Researcher: A proline in one of the target's loops sits amid the site, surrounded by side chains from two of the binder's helices. The target is the UPF0311 protein GCM10011487_39490 from Pseudomonadota, possibly a single domain of it, and the binder is a 71-residue minibinder.

Target: MPTRRELMGAAALLAVQGDALAATAPAGEVRTRFAFEAHVTVDAPHVIGPSAHGLRRIVPIRGGEVTGPLLQGKVVPGGADWQFVRPDGVLQIEAKYTLQATDGALIMVTNRGLRHGPPDVIDRLARGEAVDPSLYYFRTSAEFEAPLDSKHAWLNRALFIGVAQRTAAAAIIKFHELL

Starting binder: SPANLLDYLGLKGYPPEEQRRYLRVFIPMSGRVVREYERQLGPDDPVTRQAARFYEGLREDLRRVEEEIAQ

Backbone model:
Amino acid sequence: MPTRRELMGAAALLAVQGDALAATAPAGEVRTRFAFEAHVTVDAPHVIGPSAHGLRRIVPIRGGEVTGPLLQGKVVPGGADWQFVRPDGVLQIEAKYTLQATDGALIMVTNRGLRHGPPDVIDRLARGEAVDPSLYYFRTSAEFEAPLDSKHAWLNRALFIGVAQRTAAAAIIKFHELL
Amino acid sequence: SPANLLDYLGLKGYPPEEQRRYLRVFIPMSGRVVREYERQLGPDDPVTRQAARFYEGLREDLRRVEEEIAQ
């Protein structure tokens, strides 16, 4: 019987390893894997108003949940999304907040992105209607910072793309690791 | 029908005079962006059309807010 060390040192694990194929993606090819979803609950914006970048507002983050195959836990209250609406109607997002994994480890999130769509669609979203996410654009890029002495340390070495949707009181972001 | 963008801007619940003040500053900014998109991409480009619809939505919001204040 080959040793487990030989199997893991020489090649990706065979029987259960979607990760093994993703880990060997060719140089220069963009490949991703779904990692986890954040359900980020938010409050009403604090509106600064039109400023140098557009209509500035800050959206407080109240909490939420993290689910998925590679991370599970909660969104810690106290972060925010520093947003502005550009003069062309594009919402520009920069959220910073903390996750707490189920093992207690704290993870910092920086998530930048864009949301835009036809004005009638974004009006429906803002009123709190359920809107098919295919009718608007909501995409992010994300970085995570995790304790080196945790099982989450792999987050420190990866970039992520978020595919997101907005509900009345939350942003829901599916984070995909760039491989 | 024209979009109501006040909620999207985060201005729900603000006094109408404040809504008017913000819109009067933001609308000219939006108009300039639309004109630049029209020049660079043409009026029929999807980017231009979406920006123009946003701009017209803001103008409709201002009209409604001004009517509310006048009453």

Modeller: That proline is the target's P87. All structures and binding effects here are computed, and none has been checked by experiment.

Researcher: Take the binder mutant Y8P, L11Y, M29I, D44N. Y8, in helix 1, rests on the target's V85 and I122 and hydrogen-bonds to R57, G89 and L91. L11 grazes V47, M29 lies on P87, and D44 has no lasting contact.

Modeller: It is a poorer predicted binder, so the starting design remains the current lead. No reliable pose emerges. Proline removes the aromatic ring and may distort helix 1, though the other edits could contribute.

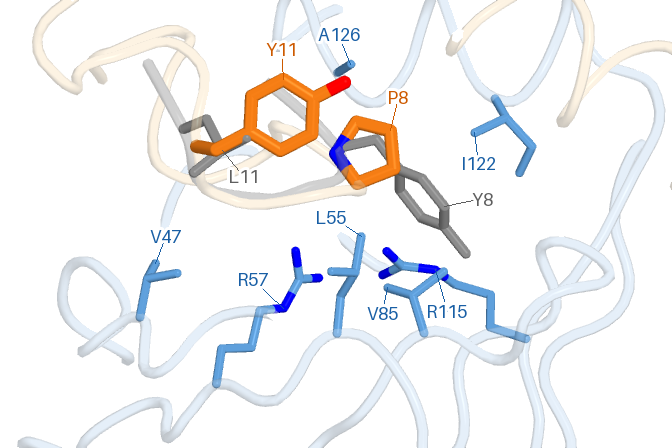
Y8P and L11Y near the target's V47, R57, V85 and I122, with old side chains gray, new ones orange and target residues blue. These views use one predicted model apiece and draw its polar contacts as dashes; the text counts only contacts that most of the models share.

Researcher: What about Y8Q, F26P and Q50E? Besides Y8, these replace F26 in helix 2, which covers the target's G54, L55, V85, R86 and P87, and Q50 in helix 3, which touches G117 and P118.

Modeller: They are predicted to impair binding severely. The binder finds no convincing placement, plausibly because two rings leave a largely nonpolar surface while proline interrupts helix 2.

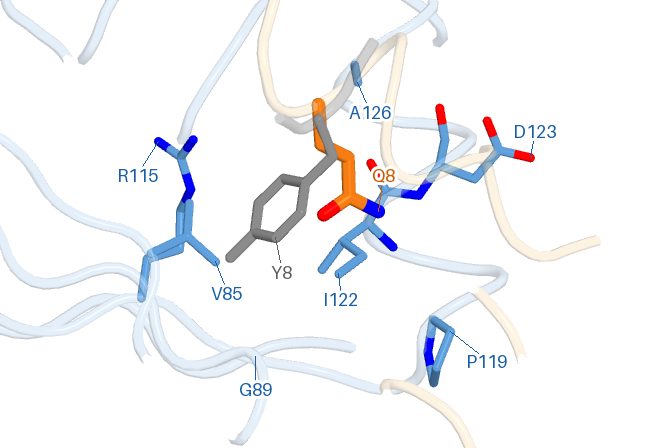
Y8Q near the target's V85, G89 and I122, overlaid on the earlier pose.

Researcher: And M29Q alone, where the helix 2 methionine lies against the target's P87?

Modeller: That is predicted to improve binding, and it becomes the current lead. Q29 keeps the P87 contact and adds a hydrogen bond to the backbone of the target's S51. The likely benefit is an amide that reaches a polar partner methionine serves poorly.

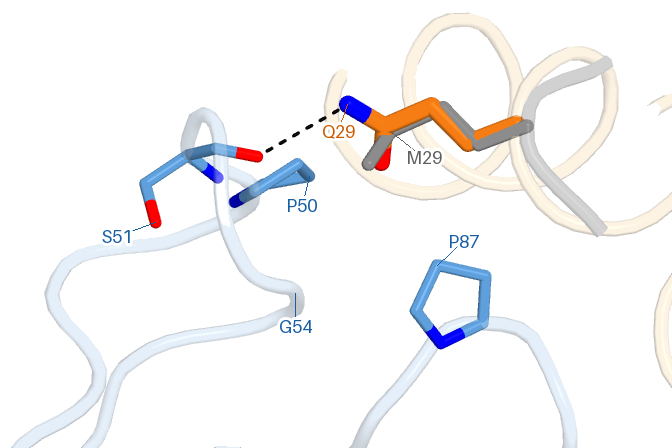
M29Q with the target's P50, S51 and P87.

Researcher: Consider A3M with Q50D. A3, in the opening loop, brushes the target's D123. Q50 touches G117 and P118 and now bonds to the G117 backbone.

Modeller: The pair is predicted to stabilize the complex and is carried forward. M3 reaches P119 and D123, and D50 shifts to P119. The binder's S1 gains a hydrogen bond to R127, while its L5 leaves I122. Fuller coverage of P119 may explain the gain, but neither edit can take sole credit.

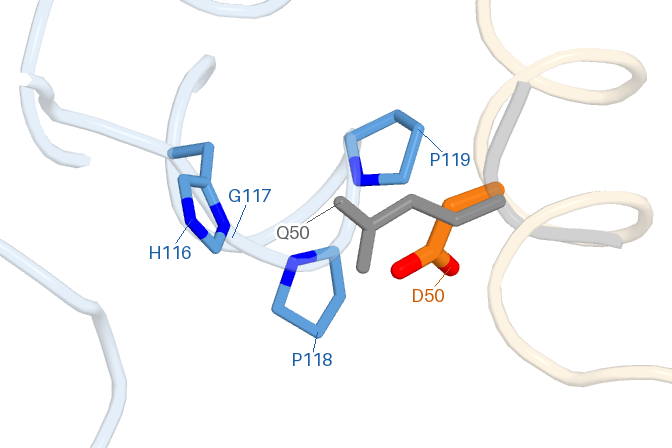
Q50D beside the target's G117, P118 and P119.

Researcher: How do N4Y, L11N, V25D and F26V fare? N4's backbone bonds to the target's D123, L11 touches V47, and V25 and F26 meet P50, with F26 also spanning its usual patch.

Modeller: This is a much poorer predicted binder, with no dependable pose. Valine probably underfills the space left by F26, and the polar residues at 11 and 25 suit their nonpolar partners badly.

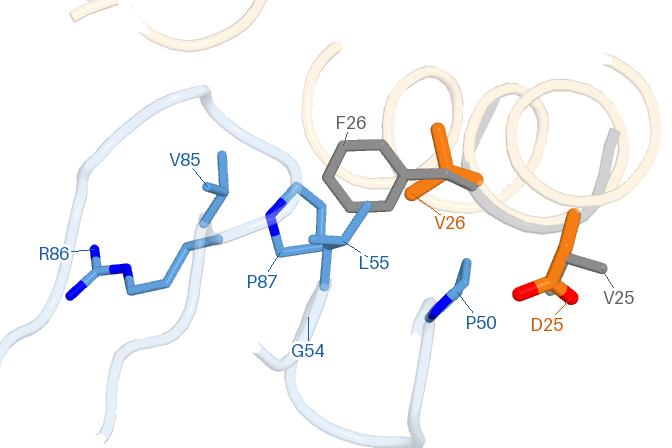
F26V and V25D near the target's P50, L55, V85 and P87, overlaid on the earlier pose.

Researcher: Then Y14H, F26W and D50A? Y14, in a loop, lies on the target's V47 and bonds to its backbone. F26 covers the patch from P50 to P87, and D50 touches P119.

Modeller: The set is predicted to be highly damaging. The complex has no well-defined arrangement. Tryptophan may be too bulky here, although the changes at 14 and 50 cloud that reading.

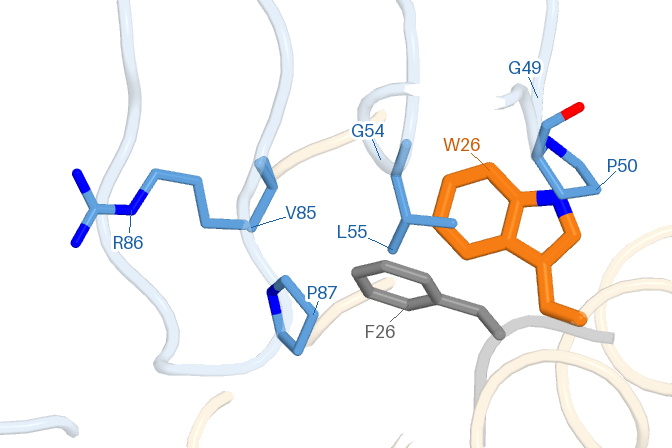
F26W with the target's P50, G54, L55, V85 and P87.

Researcher: Another mutant has S1Q, L9A, F26E and F54H. S1 bonds to the target's R127. L9, in helix 1, touches L55 and V85 and bonds to R57 through its backbone. F26 sits as before, and F54, in helix 3, covers P87, D88 and G89.

Modeller: Together they are predicted to destabilize the complex greatly, and no trustworthy pose remains. Several hydrophobic side chains shrink or turn polar at once, and burying glutamate at 26 is probably costly.

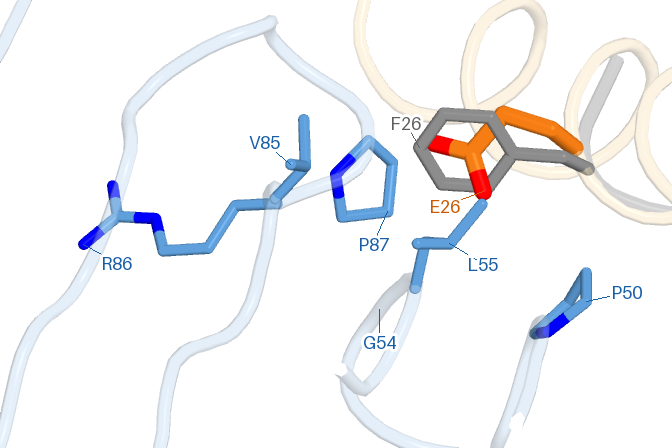
F26E near the target's L55, V85 and P87, overlaid on the earlier pose.

Researcher: What of D7R, Y8F and Y22H? D7, in helix 1, touches the target's A126. Y8 contacts V85, I122 and A126 and bonds to R57 and G89. Y22, in helix 2, lies over G49 and P50.

Modeller: This is a better predicted binder and the new current lead. R7 extends to R127, which loses its bond to the binder's S1. F8 gives up the G89 bond but keeps the backbone bond to R57 and nestles against V85, L91 and I122. H22 still covers G49 and P50. The tyrosine hydroxyl at 8 seems dispensable, though the source of the gain is unresolved.

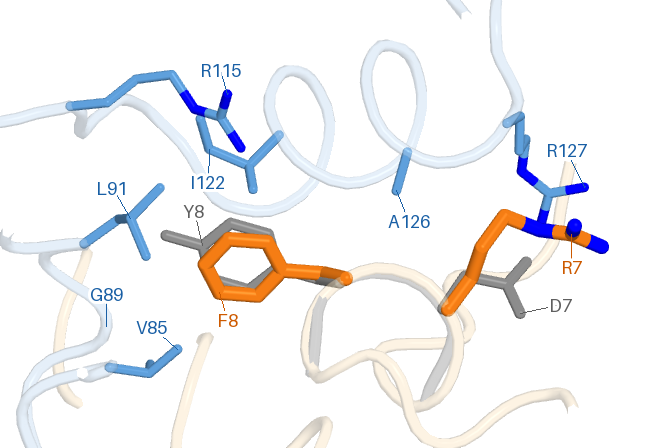
Y8F and D7R with the target's V85, L91, I122, A126 and R127.

Researcher: Take N4Y, R32E and G57S. N4 now only skims the target's D123, while the binder's R32 in helix 2 and G57 in helix 3 make no regular contact.

Modeller: They are predicted to impair binding and are dropped. Y4 also skims D123, the other two stay clear of the target, and M3 adds a contact with D120. These contacts do not explain the decline.

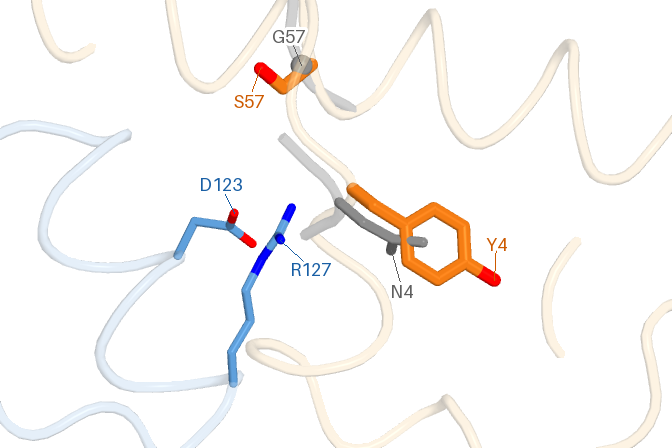
N4Y and G57S, with the target's D123 and R127.

Researcher: Suppose M3A, R7D, Q29M and D50Q restore starting residues. M3 touches the target's P119 and D123, R7 touches A126 and R127, Q29 touches P87, and D50 touches P119.

Modeller: The result is a far poorer predicted binder. Position 50 returns to G117 and P118, A3 loses P119, D7 keeps only A126, and M29 stays on P87. The reversed edits appear to matter as a group, perhaps through their hold on the target helix carrying P119.

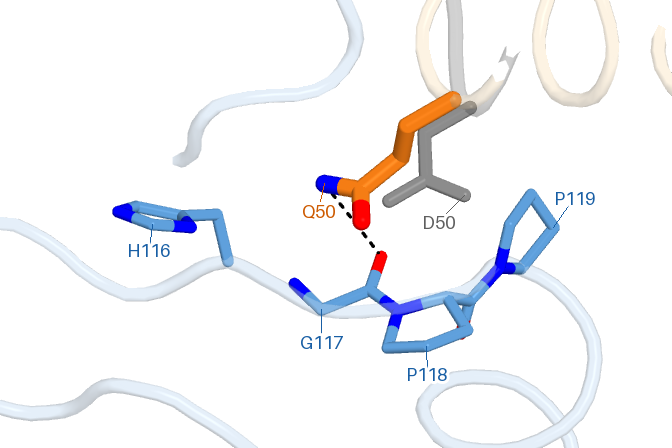
D50Q beside the target's G117, P118 and P119.

Researcher: And N4Y with R20E, Q40D and R59K? N4 is just within reach of the target's D123. R20 and Q40 in helix 2 and R59 in helix 3 have no steady partner on the target.

Modeller: This combination is predicted to be advantageous and becomes the current lead. Y4 bonds to D123 through its backbone, and the others remain off the interface. N4Y also appears in poorer mutants, so the added negative surface charge could matter as much as tyrosine.

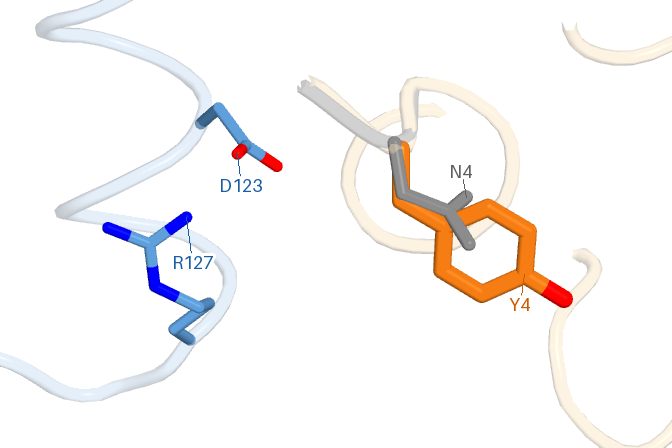
N4Y with the target's D123 and R127.

Researcher: How about E18Q, R32E and R53K? E18 and R32, in helix 2, do not engage the target. R53, in helix 3, lies on its P119 and forms a salt bridge with D120.

Modeller: These are predicted to improve binding, and all are kept. K53 preserves both interactions, as its positive charge allows, and the others stay out of contact. Nothing at the interface accounts for the gain. With R32E and N4Y now both accepted, G57S is a suspect in the earlier decline, though the backgrounds differ.

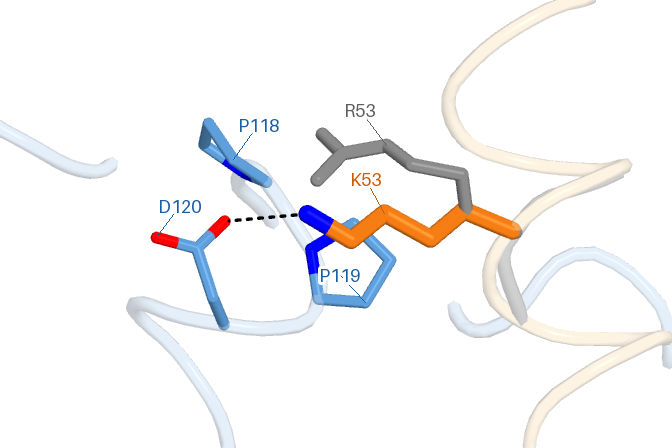
R53K with the target's P119 and D120.

Researcher: Consider P2S, H22R and F26Y. P2, in the opening loop, grazes the target's D123. H22 covers G49 and P50, and F26 sits against G54, L55, V85, R86 and P87.

Modeller: The mutant is predicted to be severely damaging. Its placement is uncertain. Even an added hydroxyl may crowd position 26, but arginine at 22 could also be responsible.

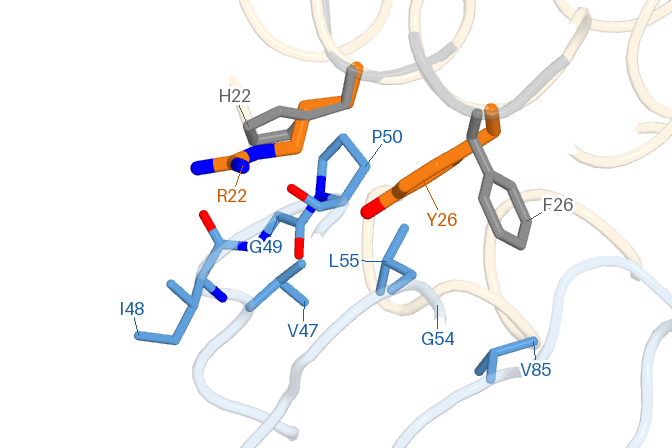
F26Y and H22R near the target's G49, P50, L55 and V85, overlaid on the earlier pose.

Researcher: What happens with Y4R, H22M, V25W and D50F? Y4's backbone bonds to the target's D123, H22 lies on G49 and P50, V25 on P50, and D50 on P119.

Modeller: They are predicted to destabilize the complex substantially. R4 touches D123 without the bond, M22 keeps only G49, and F50 moves to G117. W25 spreads onto the target's G54, while F26 loses G54 and L55 and Q29 loses its S51 bond. The tryptophan may be displacing its neighbours from the surface.

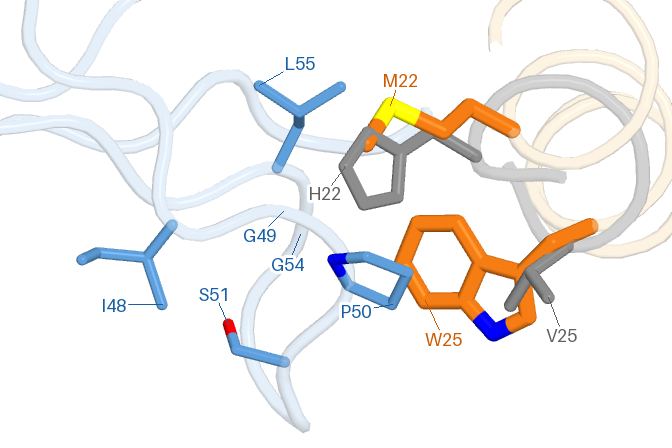
H22M and V25W with the target's G49, P50, S51 and G54.

Researcher: And L9Q alone? The leucine rests on the target's V85, with its backbone bonded to R57.

Modeller: It is predicted to impair binding sharply. The binder shifts, Q9 holds no steady contact, F8 loses its R57 bond, and M3 leaves P119 and D120. Leucine's nonpolar packing probably seats this whole end of the binder.

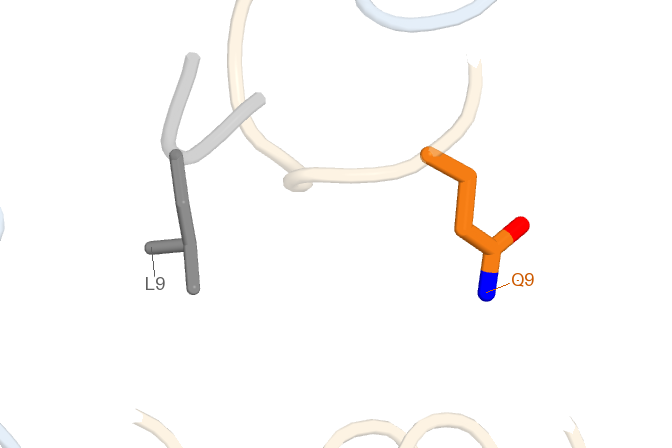
L9Q, with the earlier binder overlaid on the new pose and no target residue close enough to draw.

Researcher: What about R7P? R7 forms a salt bridge with the target's D123 and lies along A126 and R127, close to the latter's like charge.

Modeller: That is a poorer predicted binder. P7 retains only A126, and M3 loses D120. Arginine's reach and salt bridge seem to outweigh the nearby repulsion, and proline may also strain helix 1.

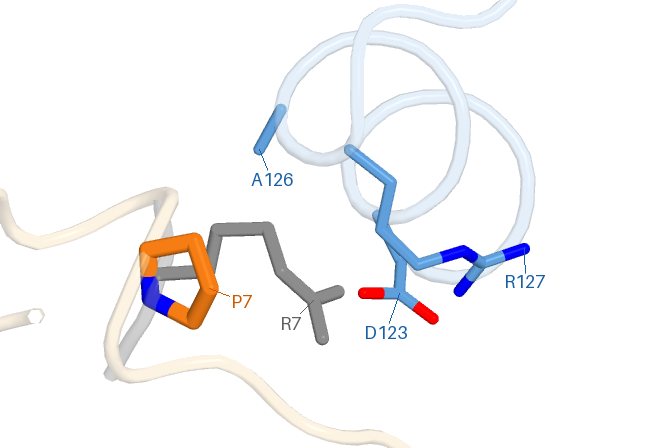
R7P with the target's D123, A126 and R127.

Researcher: Which design comes out best?

Modeller: The lead reached with E18Q, R32E and R53K. It also carries A3M, N4Y, D7R, Y8F, R20E, Y22H, M29Q, Q40D, Q50D and R59K, and is a far better predicted binder than the start, with a confidently modelled interface.

Final binder: SPMYLLRFLGLKGYPPEQQERHLRVFIPQSGEVVREYERDLGPDDPVTRDAAKFYEGLKEDLRRVEEEIAQ

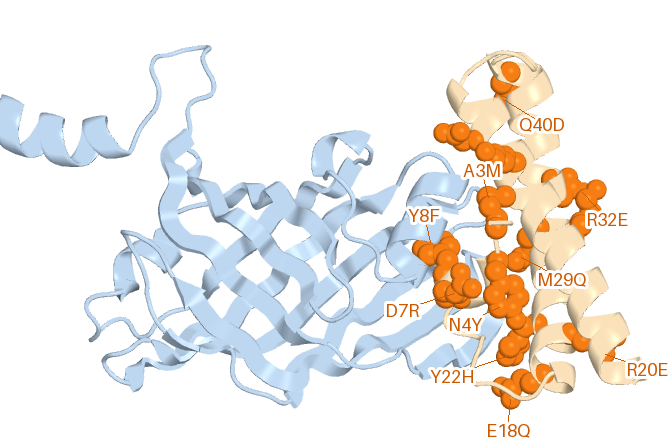
The final complex, with the target pale blue, the binder pale orange and side chains that differ from the start as orange spheres.

Researcher: So what does this target want from a binder?

Modeller: The predictions favor a hydrophobic centre: an aromatic ring at binder position 8, leucine at 9 and phenylalanine at 26, all meeting the target's V85. The binder's V33 and F54 cover P87 and D88, while S30 and Y37 hydrogen-bond to that loop, though their individual roles are untested.

Around that centre, they favor glutamine at 29 for the target's S51, tyrosine at 14 for V47, and a ring at 22 with a compact side chain at 25 for P50. Along the target's helix, they favor methionine at 3 and aspartate at 50 against P119, arginine at 7 for D123, and a positive residue at 53 for D120.

They disfavor glutamine at 9, proline at 7 or 8, and bulk at 25. Every mutant replacing F26 is a much poorer predicted binder, although each carries other edits too. Only M29Q, L9Q and R7P stand alone, so the preferences at those positions are the best supported.